Scientist: The target is a bacterial peptidyl-prolyl cis-trans isomerase, with this sequence: MVAELFAADAPNTVNNFVFLANDGFYDDVIFHRVISGFMIQGGDPTGTGRGGPGYRFNDEPVTRPYDRGTLAMANAGPNTNGSQFFIMHADYPLPPNYTIFGKLTSGEDVVDAIAGAQTGANDRPVDPVAISGVTIAES

The starting binder is an antibody Fv, its heavy (HC) and light (LC) chains each numbered sequentially: VH: QVQLQESGPGLVAPSQSLSITCTVSGFTRRLKLMNWVRQPPGKGLEWLGMIWALGKTDYNSALKSRLSISKDNSKSQVFLKMNSLHTDDTARYYCAREISLKMGYWGQGTTLTVSS VL: DIVLTQSPASLSASVGETVTITCRASGNIDDFLAWYQQKQGKSPQLLVYSASRLEDGVPSRFSGSGSGTQYSLKINSLQPEDFGSYYCQHIYDPPYTFGGGTKLEIK

Predicted starting complex, target first:
Amino acid sequence: MVAELFAADAPNTVNNFVFLANDGFYDDVIFHRVISGFMIQGGDPTGTGRGGPGYRFNDEPVTRPYDRGTLAMANAGPNTNGSQFFIMHADYPLPPNYTIFGKLTSGEDVVDAIAGAQTGANDRPVDPVAISGVTIAES
Amino acid sequence: QVQLQESGPGLVAPSQSLSITCTVSGFTRRLKLMNWVRQPPGKGLEWLGMIWALGKTDYNSALKSRLSISKDNSKSQVFLKMNSLHTDDTARYYCAREISLKMGYWGQGTTLTVSS
Amino acid sequence: DIVLTQSPASLSASVGETVTITCRASGNIDDFLAWYQQKQGKSPQLLVYSASRLEDGVPSRFSGSGSGTQYSLKINSLQPEDFGSYYCQHIYDPPYTFGGGTKLEIK
Repeated sequence: MVAELFAADAPNTVNNFVFLANDGFYDDVIFHRVISGFMIQGGDPTGTGRGGPGYRFNDEPVTRPYDRGTLAMANAGPNTNGSQFFIMHADYPLPPNYTIFGKLTSGEDVVDAIAGAQTGANDRPVDPVAISGVTIAES
Repeated sequence: QVQLQESGPGLVAPSQSLSITCTVSGFTRRLKLMNWVRQPPGKGLEWLGMIWALGKTDYNSALKSRLSISKDNSKSQVFLKMNSLHTDDTARYYCAREISLKMGYWGQGTTLTVSS
Repeated sequence: DIVLTQSPASLSASVGETVTITCRASGNIDDFLAWYQQKQGKSPQLLVYSASRLEDGVPSRFSGSGSGTQYSLKINSLQPEDFGSYYCQHIYDPPYTFGGGTKLEIK
């Protein structure tokens, strides 16, 4: 998967994601919650959905729709961003409560494959897919 | 593949301090969710604490005042420090790597004996 | 802290028998439970994670089950190499805890 990050839209959120990615924070982290027709969610190194980076930071204004391939931050209410994020599987009418920080430029077929996985309770995949690594490039 | 190796002093006197090192080798770039577990001779497993990717620590509630866990990512090392040792701290000490729902990578452990 | 109560503390069984070890949590742990086997003088080895998922290389005669606060490890058709100690552990929230252990002896 390749994504463009929207540093102008969400500078703090992009800086957080770049920091964590370059730190290897996301290496071997699973997508622990997947919902076909909606999104795939990951970014918690415990895989439980209860973990994060040990800090929270503020939301940034949402100026884009939640279209297929959009990267957005998961949260537990206003200004509770940590490390968890989701990638939209399909266009979906979410309220603007989740900071958008990027969009896929390629690899939507990989999202389709992950989102199509068989799930158990709490939308947890039976055989979860892990992130092998995240590479940050500046162009 | 990830491999873990503990190293420590082997024998220390009561009231002294312990420092044990876990060295991680393999393809991981950052040490995250590293756990320490001990086992006194003939007894069960006891979780001691953990260090998160960004340095947050959590400890066994009963031992918290005596424990400190730290790491050095550039050396791929995790450190367990324990103060005010008692003979009851005699145990085999393990490091273990937790990731994505499982604690599947364990070192061989290193034995600490606390005796005068 | 969540306390894990393992039962029984020790167990003797014959080769070919089926045994069940139980682990009760003092609070809900949402299937974030693991089972380990430990042979004397060796490191613990992961058998089961997420309550019911077998670790790679673990024989299919081992199985985990349960939910909420009640969990079990079942060993079908016991083999001589299965004797040793067994521990449950949760990774729901720190502090993590282990059960007290079950020593399995082969008759």

Colleague: Every structure and effect here is predicted, and none comes from a measurement.

Scientist: What are LC Tyr92Phe and LC Asp93Asn, together in CDR-L3, likely to do to binding?

Colleague: Likely diminish it, so the starting sequence remains the working design. LC Tyr92 lies against target Arg50 and hydrogen bonds to it, while LC Asp93 forms a salt bridge with it. Phenylalanine keeps only the packing, and asparagine replaces the salt bridge with a hydrogen bond. That arginine seems to prefer the more polar pair, though I can't separate the two effects.

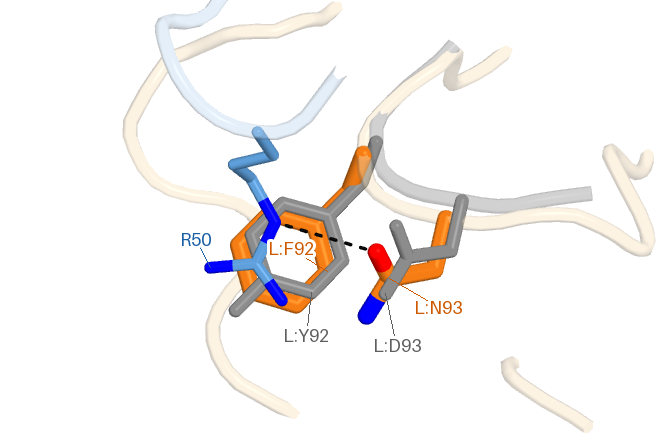
LC Tyr92Phe and LC Asp93Asn beside target Arg50, with old side chains gray, new ones orange and target residues blue. The close-ups each come from a single predicted structure, whose polar contacts are dashed; a bond that most other predictions lack is treated as absent in the text.

Scientist: Does LC Phe32Leu, in CDR-L1, strengthen binding to the target?

Colleague: No, predicted binding gets weaker, and phenylalanine stays. Its ring rests against target Thr48 and Arg124, whereas the smaller leucine reaches only Thr48. HC Leu101 picks up a contact with Arg124, but apparently that doesn't compensate in this design.

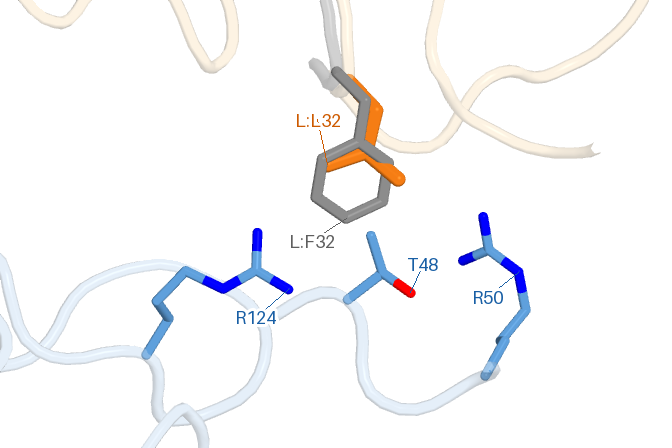
LC Phe32Leu with target Thr48, Arg50 and Arg124.

Scientist: Is the effect of HC Ile99Arg, in CDR-H3, on affinity positive, negative, or null?

Colleague: Strongly negative in the prediction, so it's dropped. Isoleucine sits against target Asp28 and Pro45. An arginine near an aspartate might look attractive, but this design can't be placed reliably on the target, so there are no new contacts to interpret. Perhaps a long, charged side chain doesn't fit where the compact, hydrophobic one does.

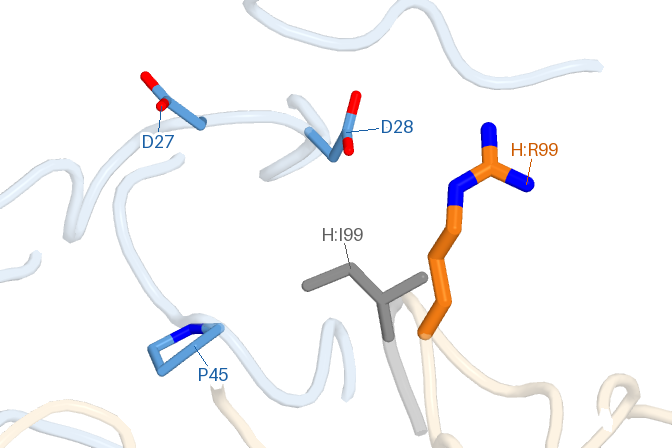
HC Ile99Arg with target Asp27, Asp28 and Pro45.

Scientist: What's HC Arg30Asn, in CDR-H1, likely to do to binding?

Colleague: Likely enhance it, and it enters the working design. Arginine touches target Asp23, forms a salt bridge with it and hydrogen bonds to its backbone. Asparagine simply makes a hydrogen bond to Asp23. The contacts alone don't explain the gain, although a shorter side chain may lose less freedom on binding.

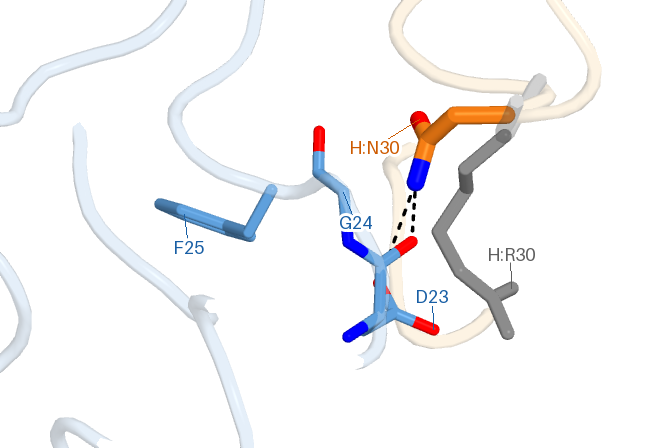
HC Arg30Asn with target Asp23, Gly24 and Phe25.

Scientist: Does HC Ile99Met strengthen binding?

Colleague: No, binding is expected to weaken, so isoleucine stays. Methionine keeps the contact with target Asp28 but loses Pro45. Next door, HC Ser100 loses its hydrogen bond to the backbone of target Ile30, and HC Leu101 no longer rests on that residue. Hydrophobicity alone seems insufficient here; isoleucine's branched shape may help seat the loop.

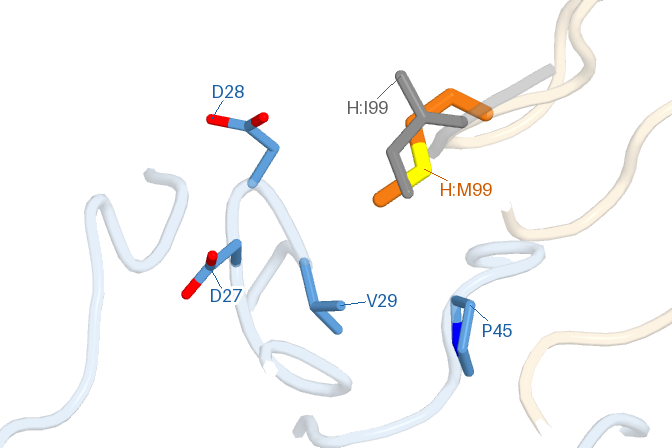
HC Ile99Met with target Asp27, Asp28, Val29 and Pro45.

Scientist: Take HC Trp52Tyr, in CDR-H2, together with HC Ile99Met. Is the effect on affinity positive, negative, or null?

Colleague: Negative, as modelled, and neither is kept. Tryptophan covers target Thr46 and Gly51, while tyrosine only grazes Thr46. Methionine again holds target Asp28 without Pro45. HC Leu54 also loses target Tyr55, and HC Ser100 loses its hydrogen bonds to the backbone of target Asp28 and Ile30. Both loops seem to loosen, but methionine is unfavorable by itself, so tyrosine's share is unclear.

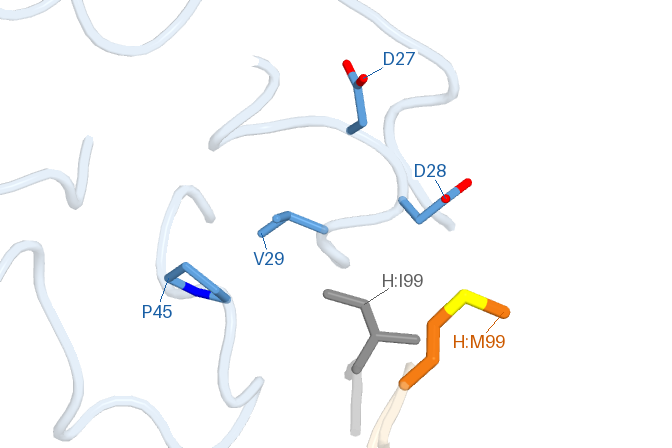
HC Ile99Met, one of the paired mutations, with target Asp27, Asp28, Val29 and Pro45.

Scientist: What's HC Trp52Tyr likely to do when paired with HC Leu101Phe, in CDR-H3?

Colleague: Likely diminish binding a great deal, so the working design stands. HC Leu101 nestles against target Ile30, Gly47 and Thr48, and its backbone hydrogen bonds to that of Thr46, which HC Trp52 also touches. With both mutations, no dependable bound arrangement emerges. Phenylalanine may be too bulky for that spot, but this design doesn't isolate it.

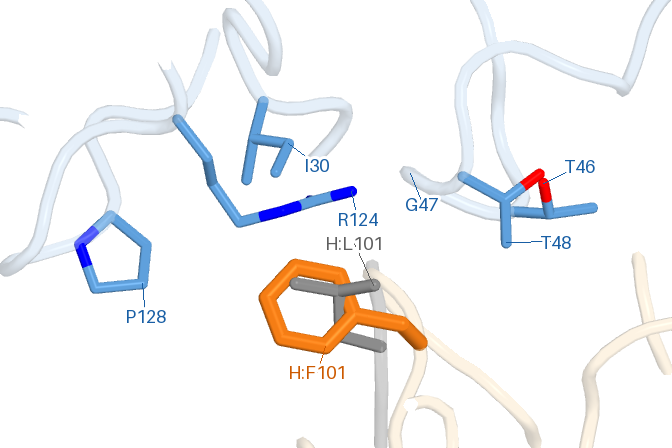
HC Leu101Phe with target Ile30, Thr46, Gly47, Thr48, Arg124 and Pro128.

Scientist: Does HC Ser100Leu, in the same loop, strengthen binding?

Colleague: No, computed binding gets much weaker, and serine stays. Serine hydrogen bonds to the backbone of target Asp28 and Ile30, lies against Ile30, and makes a backbone-to-backbone hydrogen bond with Pro45. Leucine merely brushes target Asp28, Ile30 and Ala130. HC Ile99 also loses Pro45, and HC Leu101 loses target Thr48 and its backbone bond to Thr46, although HC Lys32 gains a hydrogen bond to the backbone of target Phe25. A larger side chain with no hydroxyl probably pushes the loop out of place.

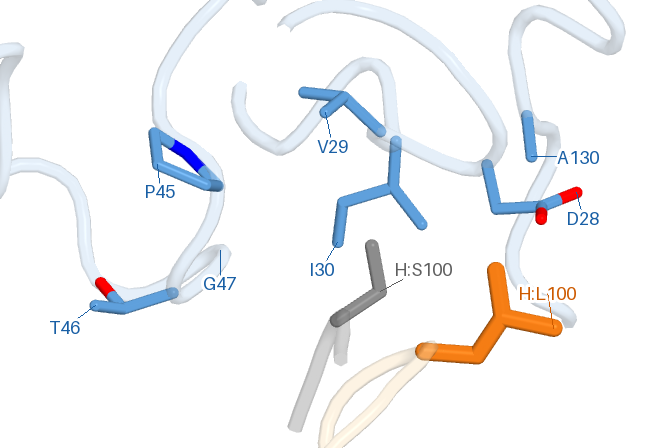
HC Ser100Leu with target Asp28, Val29, Ile30, Pro45, Thr46, Gly47 and Ala130.

Scientist: And HC Ser100Gly: is its effect on affinity positive, negative, or null?

Colleague: The prediction is strongly negative, so serine stays again. Glycine makes no lasting contact with the target, HC Ile99 loses target Pro45, and HC Leu101 loses its backbone bond to target Thr46. Bulk can't explain this one. Since glycine and leucine both lack the hydroxyl, I infer that serine's hydrogen bonds anchor the loop.

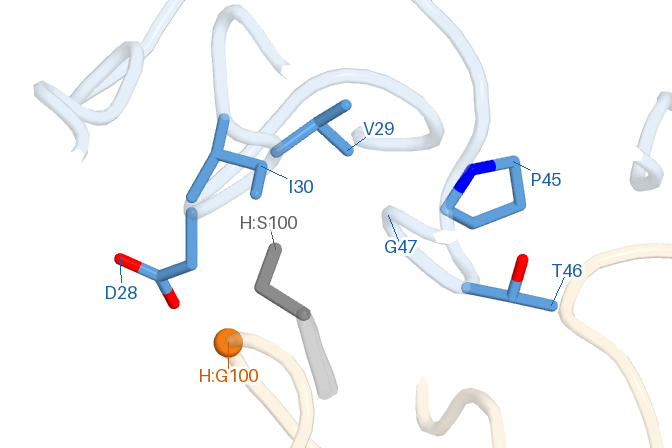
HC Ser100Gly with target Asp28, Val29, Ile30, Pro45, Thr46 and Gly47.

Scientist: What's HC Glu98Leu, also in CDR-H3, likely to do to binding?

Colleague: Likely enhance it, and it joins HC Arg30Asn in the working design. Glutamate and leucine both only skim target Thr46, so direct contact doesn't account for the gain. Elsewhere, LC Ile91 now packs against target Thr48. Leucine may settle the neighboring loops, or it may help to remove a negative charge near an acidic stretch of the target.

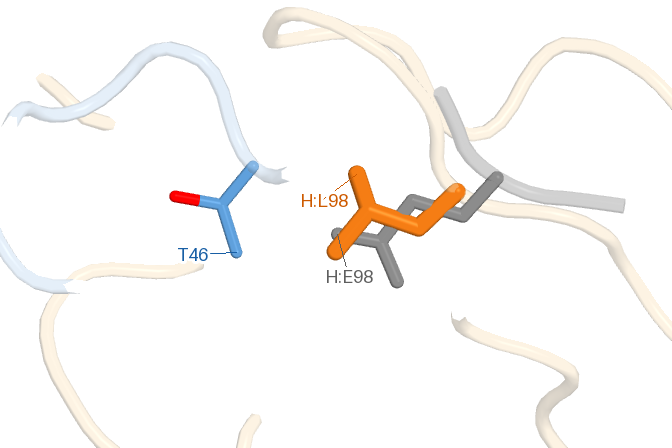
HC Glu98Leu with target Thr46.

Scientist: Does LC Arg53His, in CDR-L2, combined with LC Tyr92Ile, strengthen binding?

Colleague: No, predicted binding stays about the same, and neither is carried forward. Histidine keeps arginine's packing against target Val126 but loses the hydrogen bond to its backbone. Isoleucine likewise stays against target Arg50 without tyrosine's hydrogen bond. Those bonds seem dispensable, unless the mutations have offsetting effects.

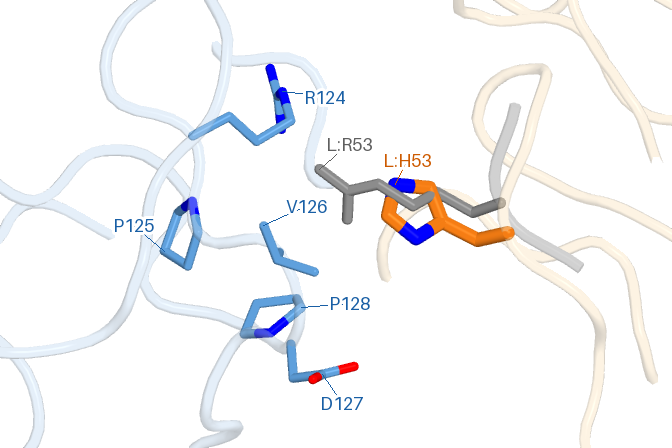
LC Arg53His with target Arg124, Pro125, Val126, Asp127 and Pro128.

Scientist: Is the effect of HC Asn30Ser plus HC Trp52Asn on affinity positive, negative, or null?

Colleague: Roughly null, as computed, so the working design is unchanged. Serine, like the asparagine it replaces, touches and hydrogen bonds to target Asp23, and it adds a bond between their backbones. At HC 52, packing against target Thr46 and Gly51 gives way to a hydrogen bond to the backbone of Pro53. HC Arg29 gains a bond to the backbone of target Asn22 and HC Leu54 reaches target Leu20, while HC Lys32 loses target Pro45. The gains and losses may cancel.

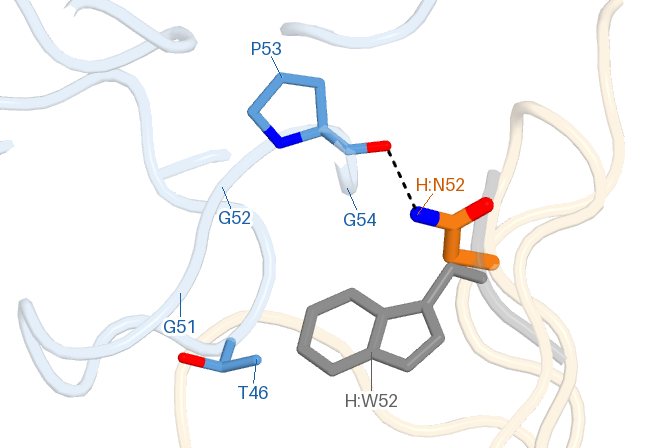
HC Trp52Asn with target Thr46, Gly51, Gly52, Pro53 and Gly54.

Scientist: What's LC Arg53Glu likely to do to binding?

Colleague: Likely nothing much, and arginine stays. Its packing and hydrogen bond with target Val126 shrink to a glancing touch with glutamate. Tolerance of a charge reversal suggests that this position contributes little, which fits the histidine design too.

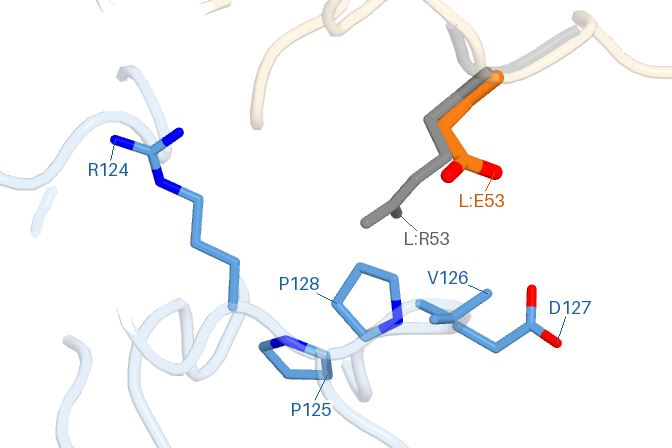
LC Arg53Glu with target Arg124, Pro125, Val126, Asp127 and Pro128.

Scientist: Does LC Phe32Gly strengthen binding?

Colleague: No, modelled binding gets weaker, so it isn't kept. Glycine gives up the ring's contacts with target Thr48 and Arg124. HC Leu101 gains Arg124 but loses target Ile30, and LC Ile91 loses Thr48. Removing the side chain probably leaves the packing around Thr48 unsupported.

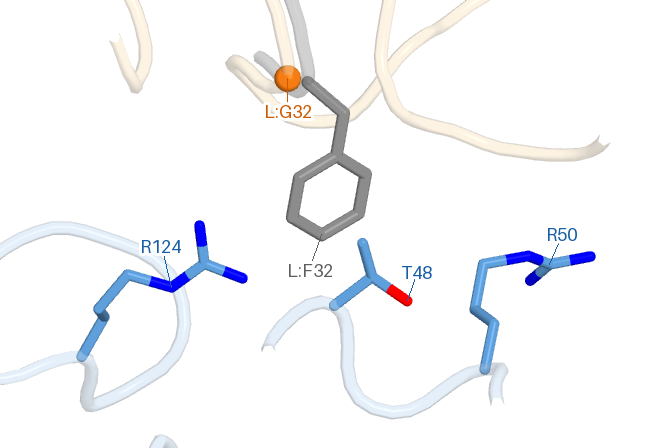
LC Phe32Gly with target Thr48, Arg50 and Arg124.

Scientist: With HC Phe27Leu, in CDR-H1, and LC Phe32Leu together, is the effect on affinity positive, negative, or null?

Colleague: Positive, by prediction, and both enter the working design. HC Phe27 only grazes target Asp28, and leucine there has no persistent target contact. LC Leu32 again keeps target Thr48 and loses Arg124, which HC Leu101 picks up. These contacts don't explain the improvement. LC Phe32Leu alone is unfavorable in the starting design, but HC Arg30Asn and HC Glu98Leu are now present too, so I can't assign the credit to HC Phe27Leu.

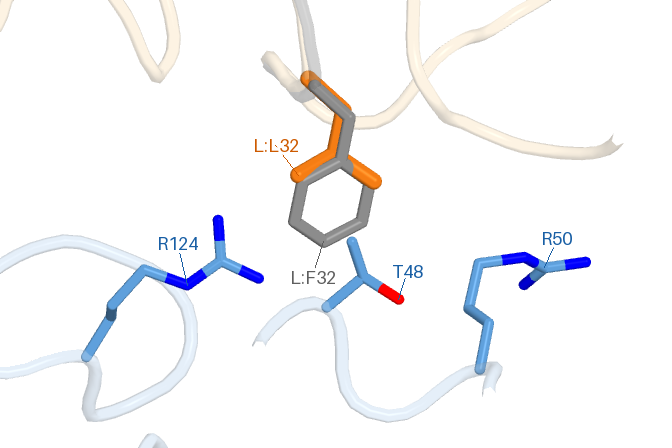
LC Phe32Leu, one of the paired mutations, with target Thr48, Arg50 and Arg124.

Scientist: Which design comes out best overall?

Colleague: The one carrying HC Phe27Leu, HC Arg30Asn, HC Glu98Leu and LC Phe32Leu. It's predicted to bind far better than the start, and its interface is modelled with confidence. Its sequence is: VH: QVQLQESGPGLVAPSQSLSITCTVSGLTRNLKLMNWVRQPPGKGLEWLGMIWALGKTDYNSALKSRLSISKDNSKSQVFLKMNSLHTDDTARYYCARLISLKMGYWGQGTTLTVSS VL: DIVLTQSPASLSASVGETVTITCRASGNIDDLLAWYQQKQGKSPQLLVYSASRLEDGVPSRFSGSGSGTQYSLKINSLQPEDFGSYYCQHIYDPPYTFGGGTKLEIK

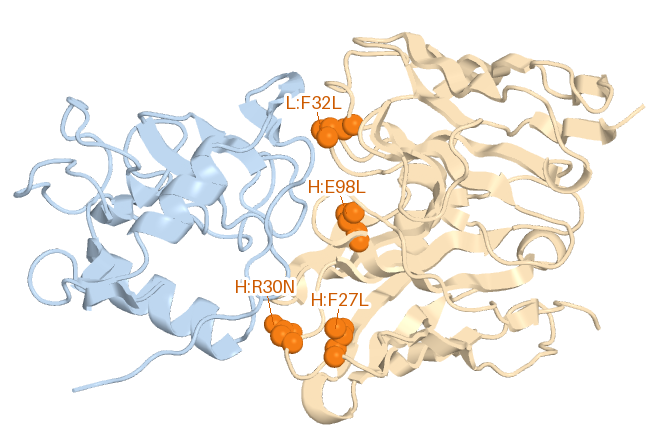
The whole final complex, with the target pale blue, the binder pale orange and the side chains that differ from the start as orange spheres.

Scientist: So what does this target want from a binder?

Colleague: Above all, the predictions favor a CDR-H3 fitted closely to target Asp28, Ile30 and Pro45 through Thr48. That means branched, hydrophobic isoleucine at HC 99, serine at HC 100 to hydrogen bond with the target backbone, and probably leucine at HC 101.

Around that core, the favored design keeps salt bridges from HC Arg29 to target Asp27, HC Arg97 to target Asp28, and LC Asp93 to target Arg50. HC Lys32 bonds to the target backbone, while HC Leu33, Ala53 and Leu54 cover nonpolar surface including target Pro45, Phe25 and Phe19. None of these is varied alone, so their individual worth is uncertain.

The predictions also favor asparagine over arginine at HC 30, leucine over glutamate at HC 98, and a hydrophobic side chain at LC 32 against target Thr48, with leucine coming out ahead only in the final combination. LC 53 looks tolerant, and HC Trp52 can give way to asparagine alongside HC Asn30Ser. They disfavor arginine or methionine at HC 99, losing the hydroxyl at HC 100, glycine at LC 32, both pairings containing HC Trp52Tyr, and weakening both polar contacts to target Arg50 at once.